Biochemist: The target is a MarR family transcriptional regulator from Bacillota, and the site is chemically mixed. Greasy patches and an aromatic ring lie along helices that also carry arginines, lysines and glutamates, and a nearby loop adds acidic groups. A binder has to bury its oily side chains without stranding charge. The target chain reads: MDFHSKDVNDIFANLDKKVGIVFRHQMLMSVYQSIPRDYDLGFFMSEVEIHALGFIQKEPGMTAKRLGQLTYRTKGTISSMLSHLEKEGFLEQRINPENMRERRLYLTSKGEFVCEQHDAFDRRTTYNYLMEAAKHCTLEEINGFFKVTHYRSEYFEKVIEEEKAKYSASQKKAKQSDD
The starting binder, a 69-residue minibinder, reads: MSDEKLPPESRPIFKELGKELVAEYKVKEAKRIAAGGKYAVALPHTQQNIRMLEATVKKIEEDEAEDAA

A model of the two together, with the target as the first chain:
């Protein structure tokens, strides 16, 4: 796609191609984050796992429910991942004696090491990919991407709950009609 | 990384950031050496990254010198 043409200056020109660029990026990042890699650790982990540890590092004692909300993942997916991370020694799950259904999450020293290494890895890889982008984009365009992404995320955060509610109501209405 | 040069207006900021990253990784290297055996498996990664970041900064400096000539 030629970003220097007249069509790039028209926000709605070639919109299907522009949407395709965003969609392709989303698919690639999903795959990348799921592949186990060595993030300067000496062993392999997925970025999905490391990000979960990062949330726990920032809010020690958080619940599994809280982590699921922050990561937009189901209870079952979170439970499976936490069991694996605990087995491998990255975190501990402690049952709240005042509420036996509540698990509070704490990093081990191994979990803290992973977060430290990944933070440095992220700063380095962000530096590298932004430098590659700067060969083709202005710094203003690069900052514009972050700004647009911020507001796009806020928009869809609100819409996700609305669309779930619409579907839920649709299924309930269809079920009542059959009765 | 491509071999293409950074635009001249971008070089100062990426050079500065690259040097800051080198300094950060050298602090991490010193911590790993001082700590000894615990997590020492990560030391070769840190040292390799220092070398790569230094090469990246050197490339930017070389491009500046080439274009000034």
């Amino acid at each position: 796609m030629d970003f220097h043409s007249k069509d790039v200056n028209d926000i709605f020109a070639n919109l299907d191609k522009k949407v395709g660029i965003v969609f392709r990026h989303q698919m690639l990042m999903s795959v990348y984050q799921s592949i186990p890699r060595d993030y300067d650790l000496g062993f392999f982990m997925s970025e999905v796992e490391i990000h979960a540890l990062g949330f726990i590092q920032k809010e020690p004692g958080m619940t599994a429910k809280r982590l699921g909300q922050l990561t937009y993942r189901t209870k079952g997916t979170i439970s499976s991942m936490l069991s694996h991370l605990e087995k491998e020694g990255f975190l501990e799950q402690r049952i709240n004696p005042e509420n036996m259904r509540e698990r509070r999450l704490y990093l081990t020293s191994k979990g803290e090491f992973v977060c430290e290494q990944h933070d440095a890895f992220d700063r380095r890889t962000t530096y590298n990919y932004l430098m590659e982008a700067a060969k083709h984009c202005t710094l203003e365009e690069i900052n514009g991407f972050f700004k647009v992404t911020h507001y796009r995320s806020e928009y869809f955060e609100k819409v996700i709950e609305e669309e779930k509610a619409k579907y839920s109501a649709s299924q309930k209405k269809a079920k009542q009609s059959d009765d | 990384m491509s071999d293409e040069k950074l635009p001249p207006e971008s070089r100062p900021i990426f050079k500065e950031l690259g040097k800051e990253l080198v300094a950060e990784y050298k602090v991490k290297e010193a911590k790993r050496i001082a700590a000894g055996g615990k997590y020492a498996v990560a030391l070769p990664h840190t040292q390799q990254n220092i070398r790569m970041l230094e090469a990246t900064v050197k490339k930017i400096e070389e491009d500046e010198a080439e274009d000034a000539a």

Structural biologist: Nothing here has been measured in a laboratory: the structures are computed, and each substitution is judged by how favorable a structure prediction model finds the interface. In the starting model, the binder's N-terminal loop lies near the target's M131, A134 and K135. Its first helix runs along R123 and Y127 towards E116, and its second helix spans from the D40 loop back to Y127.

Biochemist: Take F14 on the first helix, nestled among the target's Y127, L130, M131 and A134, and L53 on the second, against R124 and Y127. Would a variant with F14->Y and L53->V together outcompete the starting design?

Structural biologist: No, it would plausibly lose, and by a large margin. Y14 keeps all of F14's neighbors and adds a side-chain hydrogen bond to the backbone of L130. V53, being shorter, hardly reaches R124 or Y127. Y25 also loses its contacts with R124. The lost packing at position 53 may contribute, but the two substitutions came together, so neither can be blamed alone. The starting design remains the running best.

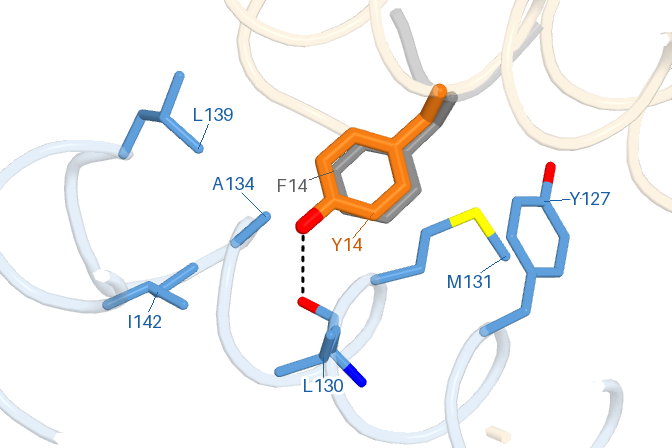
F14->Y in close-up, old side chain gray and new one orange, with the target's Y127, L130, M131, A134, L139 and I142 in blue. Dashes in these pictures mark polar contacts in a single prediction; only those that persist from model to model count as bonds in the text.

Biochemist: Next is L21, mid-way along the first helix, where it covers the target's R123 and Y127. Does L21->I compromise recognition of the target?

Structural biologist: No, predicted recognition is essentially unaffected. I21 still rests against both R123 and Y127, though T56 on the second helix loses its contact with Y127. Isoleucine is as oily as leucine and about the same size, which probably explains the tie. The running best is unchanged.

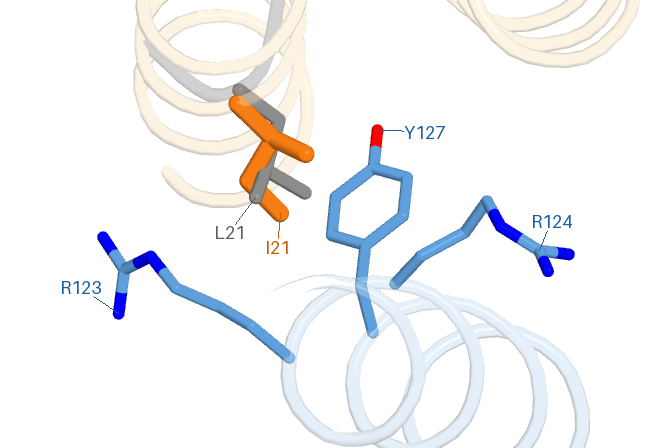
L21->I beside the target's R123, R124 and Y127.

Biochemist: One turn further on, E24 forms a salt bridge with the target's R123 and lies against its side chain. What happens to binding when the binder carries E24->D?

Structural biologist: Binding probably stays level. D24 keeps the salt bridge but loses the broader contact, as might be expected of a shorter acid. Elsewhere, the binder's K31 gains a salt bridge with the target's E116. Preserving the negative charge may be why little changes. The starting design still leads.

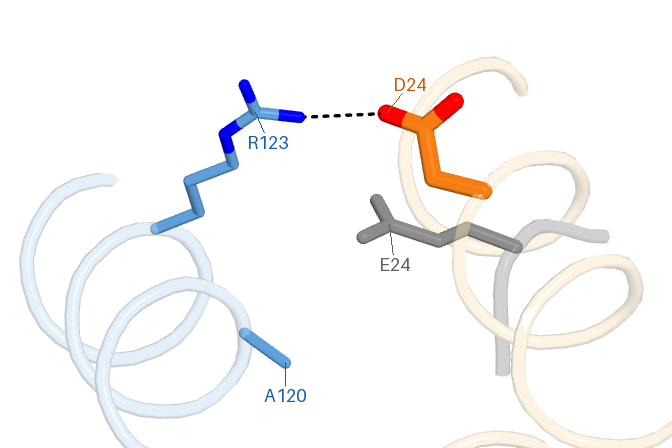
E24->D with the target's A120 and R123.

Biochemist: Back to L21, this time with an aromatic ring. Does L21->Y leave binding unchanged?

Structural biologist: Yes, as far as the model can tell. Y21 covers the same two target residues, R123 and Y127. A few contacts disappear elsewhere: M1 with E132, Y25 with R124 and K28 with A120. The position seems to tolerate a bulkier side chain, perhaps because a ring can also lie against an arginine and a tyrosine. The running best stays put.

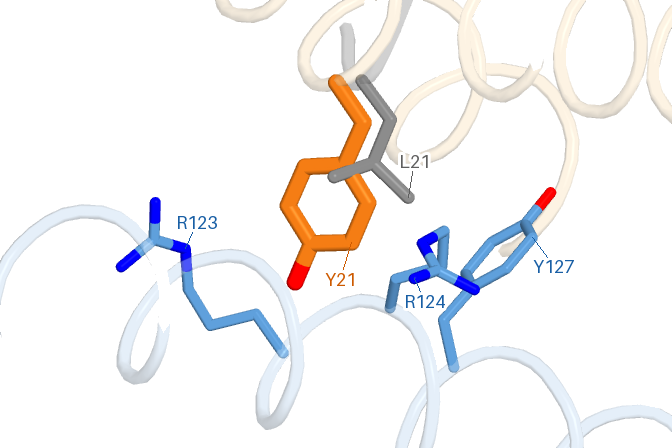
L21->Y with the target's R123, R124 and Y127.

Biochemist: Near the end of the first helix, R32 makes a salt bridge with the target's E116 and lies against F113. Would an R32->Q variant outcompete the running best?

Structural biologist: Plausibly not; the two look evenly matched. Q32 loses both contacts and only grazes the target's Q117. Y39 also gives up its hydrogen bond to the backbone of K110. Glutamine is neutral, so it cannot replace the salt bridge, yet the prediction registers no clear cost. The contacts alone don't explain that. The design is not carried forward.

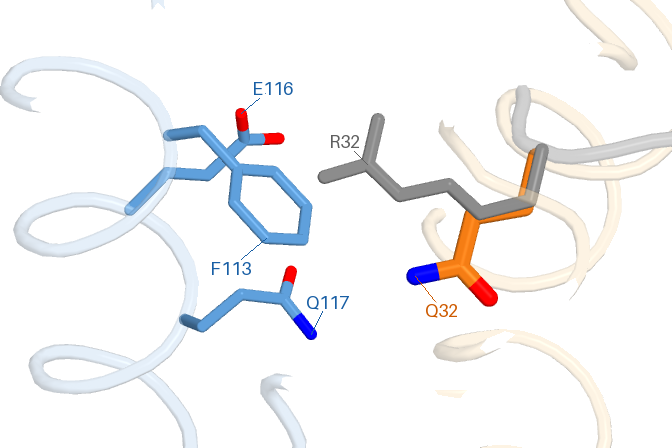
R32->Q near the target's F113, E116 and Q117.

Biochemist: At the start of the second helix, the small A42 touches the target's F113. Does A42->Y compromise recognition?

Structural biologist: No, recognition is predicted to hold steady. Y42 turns to the target's loop, where it packs against L41 and makes a side-chain hydrogen bond to that residue's backbone. The contact with F113 goes, as does Y39's hydrogen bond to the backbone of K110. New contacts may simply be offsetting lost ones. The starting design remains in front.

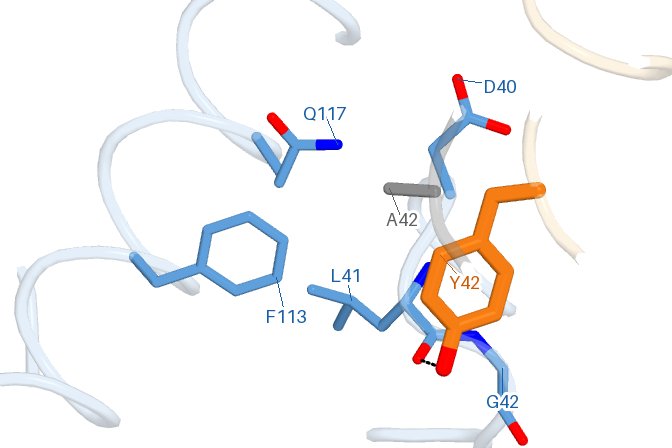
A42->Y with the target's D40, L41, G42, F113 and Q117.

Biochemist: Now a pair: F14->R in the greasy pocket, and H45->A on the second helix, where H45 sits against the target's D40. What happens to binding when both are present?

Structural biologist: Binding probably deteriorates, and severely. The model cannot place either new side chain with confidence, so there are no new contacts to interpret. Putting a positive charge where F14 met L130, M131 and A134 is a plausible source of trouble, but H45->A changed at the same time and the effects can't be separated. The running best stands.

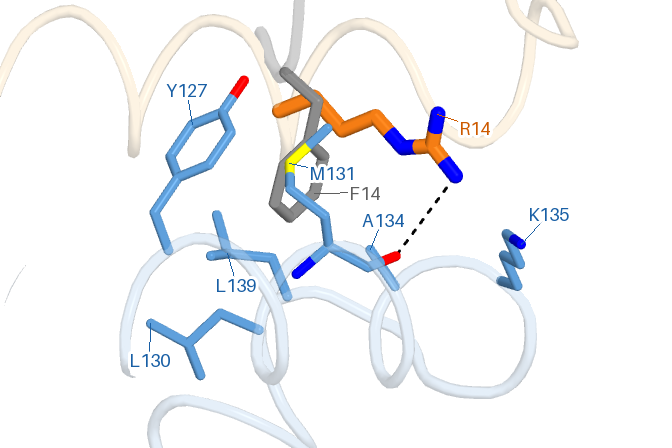
F14->R with the target's Y127, L130, M131, A134, K135 and L139.

Biochemist: T56, late in the second helix, touches the target's Y127 and M131. Does T56->S leave binding unchanged?

Structural biologist: Yes, it is predicted to be about level. S56 lacks threonine's methyl group; it loses Y127 and keeps only a marginal approach to M131. This contact was probably a minor part of the interface. Nothing is carried forward.

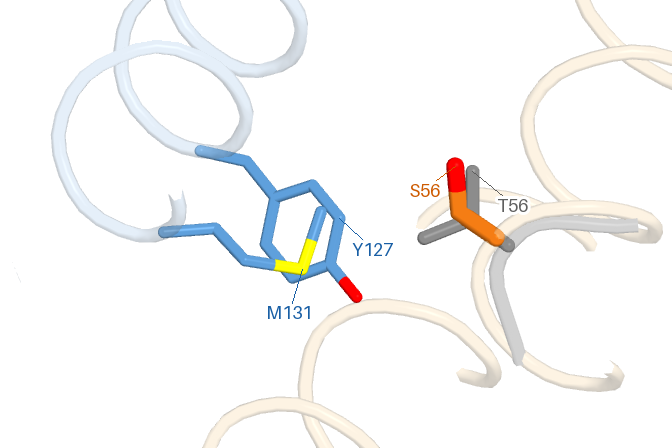
T56->S near the target's Y127 and M131.

Biochemist: L21 once more, now with a long, flexible side chain. Would the L21->M variant outcompete the running best?

Structural biologist: Plausibly not; they come out about even. M21 keeps R123 and Y127 and extends to R124 as well. Against that, Y25 and K28 both lose contact with A120, and M1 loses E132. Methionine is still oily and of suitable size, which fits the tolerance seen with isoleucine and tyrosine. The starting design keeps its place.

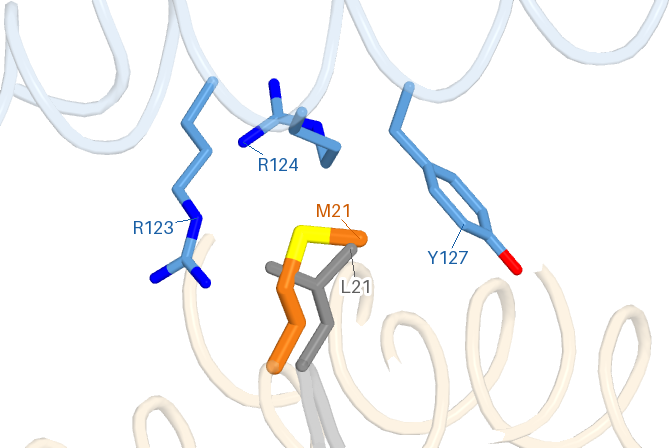
L21->M with the target's R123, R124 and Y127.

Biochemist: Return to F14 with a single substitution that swaps the ring for a branched aliphatic chain. Does F14->I compromise recognition of the target?

Structural biologist: Yes, recognition is predicted to be badly compromised. I14 still touches Y127 and M131, but loses L130 and A134. The backbone hydrogen bond to Y127 survives, so that bond is not enough to hold the design's standing. S10 gains a contact with L139, evidently without making up the difference. The likely reason is that isoleucine is too small to fill the space the ring occupied. The running best is unchanged.

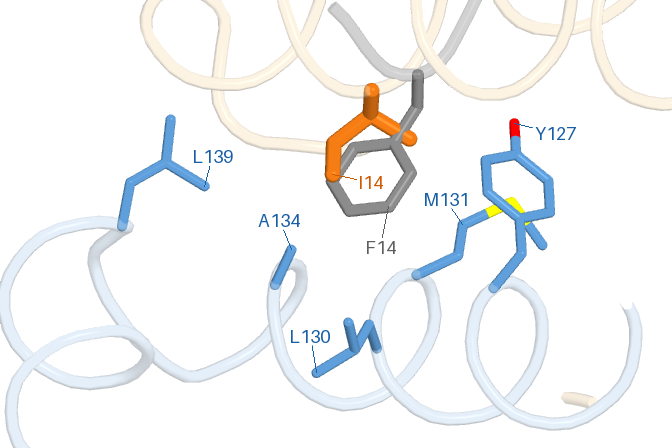
F14->I with the target's Y127, L130, M131, A134 and L139.

Biochemist: In the N-terminal loop, K5 comes only marginally close to the target's K135. What happens to binding with K5->Q?

Structural biologist: Binding probably stays level. Q5 is just as peripheral as K5 was. M1 loses E132, while K31 gains a salt bridge with E116. Removing a positive charge near a lysine could have helped in principle, but the side chain is probably too remote to matter. The starting design still leads.

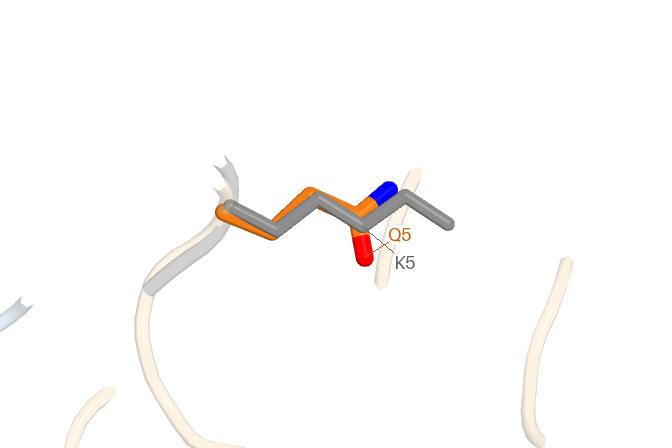
K5->Q, with no target residue close enough to be drawn.

Biochemist: H45 again, by itself this time, with its ring against the target's acidic D40. Does H45->Y leave binding unchanged?

Structural biologist: No, predicted binding goes up. Y45 makes a hydrogen bond to D38 and spreads over D38, D40 and G42, where H45 reached only D40. The cost is E4's hydrogen bond to H136. A larger aromatic side chain with a hydroxyl group plausibly suits this loop, covering more of it while offering a polar partner to an acid. Y45 is carried forward, and this variant becomes the running best.

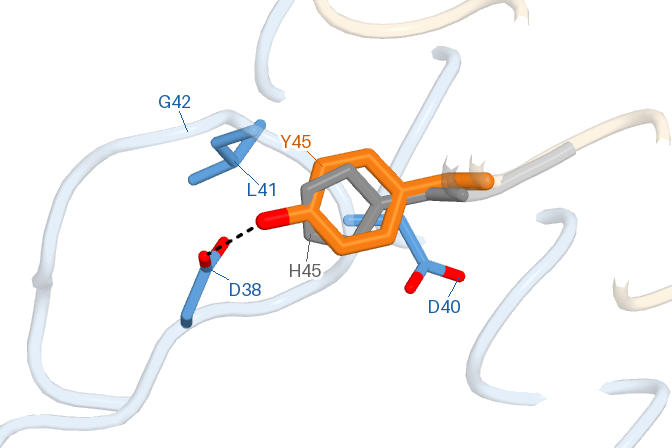
H45->Y with the target's D38, D40, L41 and G42.

Biochemist: On that new background, E24 still forms its salt bridge with the target's R123. Would an E24->A variant outcompete the running best?

Structural biologist: Plausibly not; the two look evenly matched. A24 has no steady contact with the target, so the salt bridge is simply gone. Together with the earlier aspartate result, this suggests that the charge pair adds little to the prediction, perhaps because it sits where water can compete. The Y45 design remains the running best.

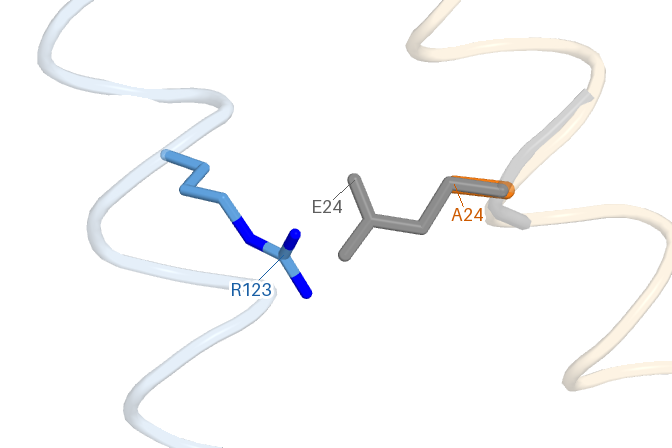
E24->A beside the target's R123.

Biochemist: Another pair: S2->P in the N-terminal loop, where S2 hydrogen-bonds to the target's E132 and K135, and Y39->F between the helices, where Y39 reaches the backbone of K110 and lies on F113. Does the pair compromise recognition?

Structural biologist: No, predicted recognition is about the same. P2 loses all of S2's hydrogen bonds. F39 has no hydroxyl, so the bond to K110's backbone goes, but its ring now lies against S109, K110 and F113. K38 also gains a hydrogen bond to S109. The extra packing may compensate for lost polar contacts, though a joint test can't show what either substitution does alone. The running best stays as it was.

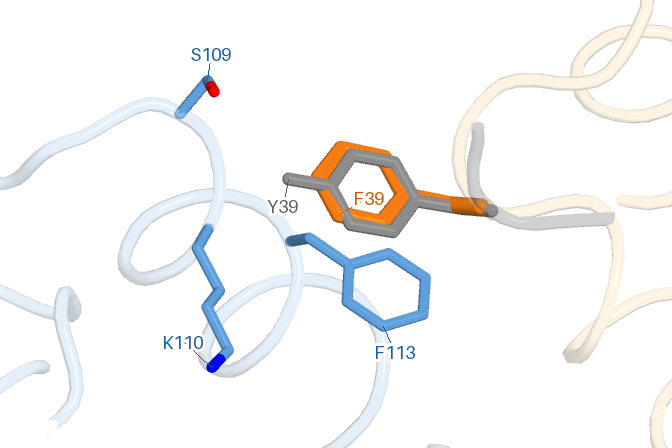
Y39->F with the target's S109, K110 and F113.

Biochemist: One more aliphatic replacement at F14. What happens to binding when the binder carries F14->L?

Structural biologist: Binding probably deteriorates, plainly though less drastically than with isoleucine. L14 keeps the backbone hydrogen bond to Y127, but its side chain now meets only M131. S10 and I60 pick up contacts with L139 and M131, while P7 loses A134 and K28 loses its hydrogen bond to Q117. Again, the smaller, non-aromatic side chain seems to underfill the pocket. The Y45 design is retained.

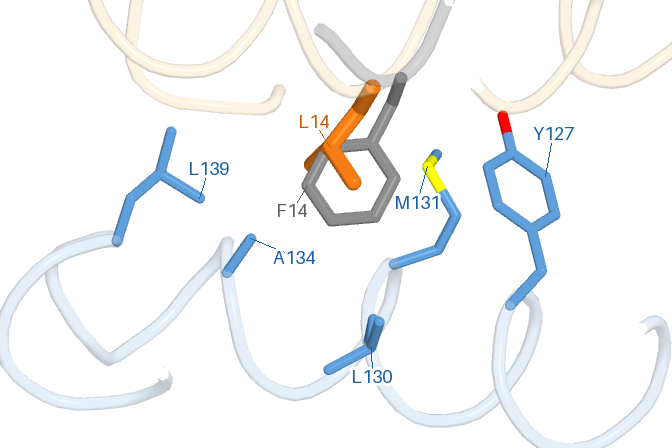
F14->L with the target's Y127, L130, M131, A134 and L139.

Biochemist: Now two first-helix positions together: L17->Q, beside the target's Y127, and K28->I, where K28 has a salt bridge with E116, a hydrogen bond to Q117 and contact with A120. Does this pair leave binding unchanged?

Structural biologist: No, binding is predicted to go up. Q17 stays against Y127. I28 gives up the polar bonds and A120, and now lies against E116. Elsewhere, E4 regains its hydrogen bond to H136, L21 reaches R124 and E24 lies against R123. An oily residue replacing a salt bridge is not an obvious gain, and the contacts don't settle why the pair does better or which member matters. Both are carried forward with Y45 in the new running best.

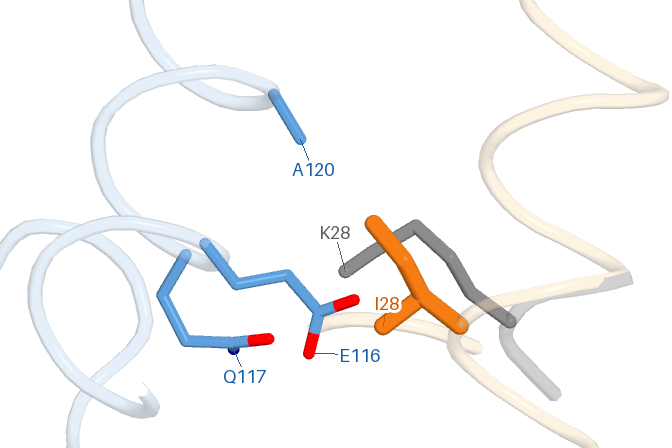
K28->I with the target's E116, Q117 and A120.

Biochemist: On the second helix, N49 hydrogen-bonds to both D40 and R124 of the target. Would an N49->D variant outcompete the running best?

Structural biologist: No, plausibly it would lose. D49 gains a salt bridge with R124 but places a negative charge close to D40, which is also acidic. R32's salt bridge with E116 and the hydrogen bonds from K38 and Y39 disappear too. Repulsion from D40 probably outweighs the attraction to R124. N49 stays, and so does the running best.

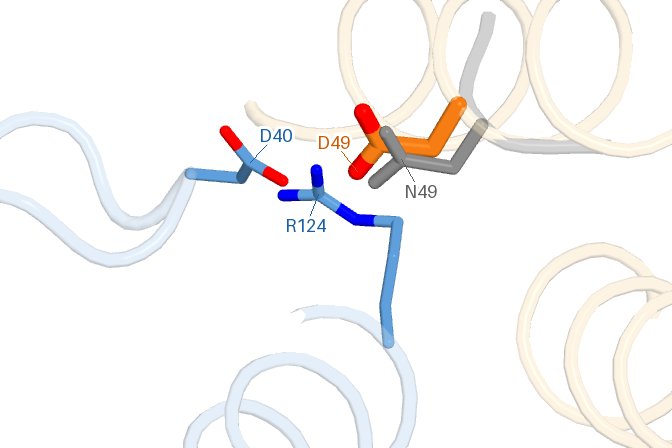
N49->D with the target's D40 and R124.

Biochemist: Which design is best overall, then?

Structural biologist: The one carrying H45->Y, L17->Q and K28->I, predicted to be far better than the starting design. Its sequence is: MSDEKLPPESRPIFKEQGKELVAEYKVIEAKRIAAGGKYAVALPYTQQNIRMLEATVKKIEEDEAEDAA

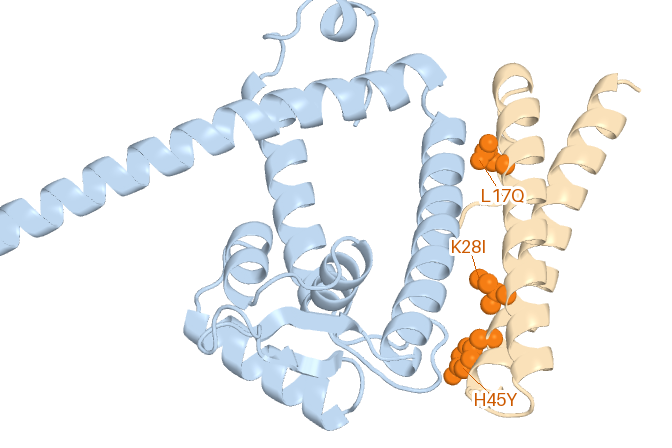
The whole final complex, target pale blue and binder pale orange, with the side chains that differ from the start as orange spheres.

Biochemist: What does this target want from a binder?

Structural biologist: The predictions favor a large, oily aromatic at position 14, set among the target's Y127, L130, M131 and A134. Isoleucine and leucine both fall short there. Tyrosine and arginine failed only alongside second substitutions, so their own effects remain uncertain.

At position 45, they favor tyrosine, which covers the D38-G42 loop and hydrogen-bonds to D38. At position 49, a neutral asparagine serves both D40 and R124, and an added acid is best avoided. Position 21 needs only something that covers R123 and Y127: leucine, isoleucine, methionine and tyrosine all do about equally well.

Glutamine at 17 with isoleucine at 28 is favored as a pair, with credit unassigned. The salt bridges from E24 and R32 look dispensable when removed singly, which doesn't show that both could go together. The broader lesson is to fill the greasy pocket first, match the acidic loop with neutral polar or aromatic groups, and not assume that every visible charge pair is earning its place.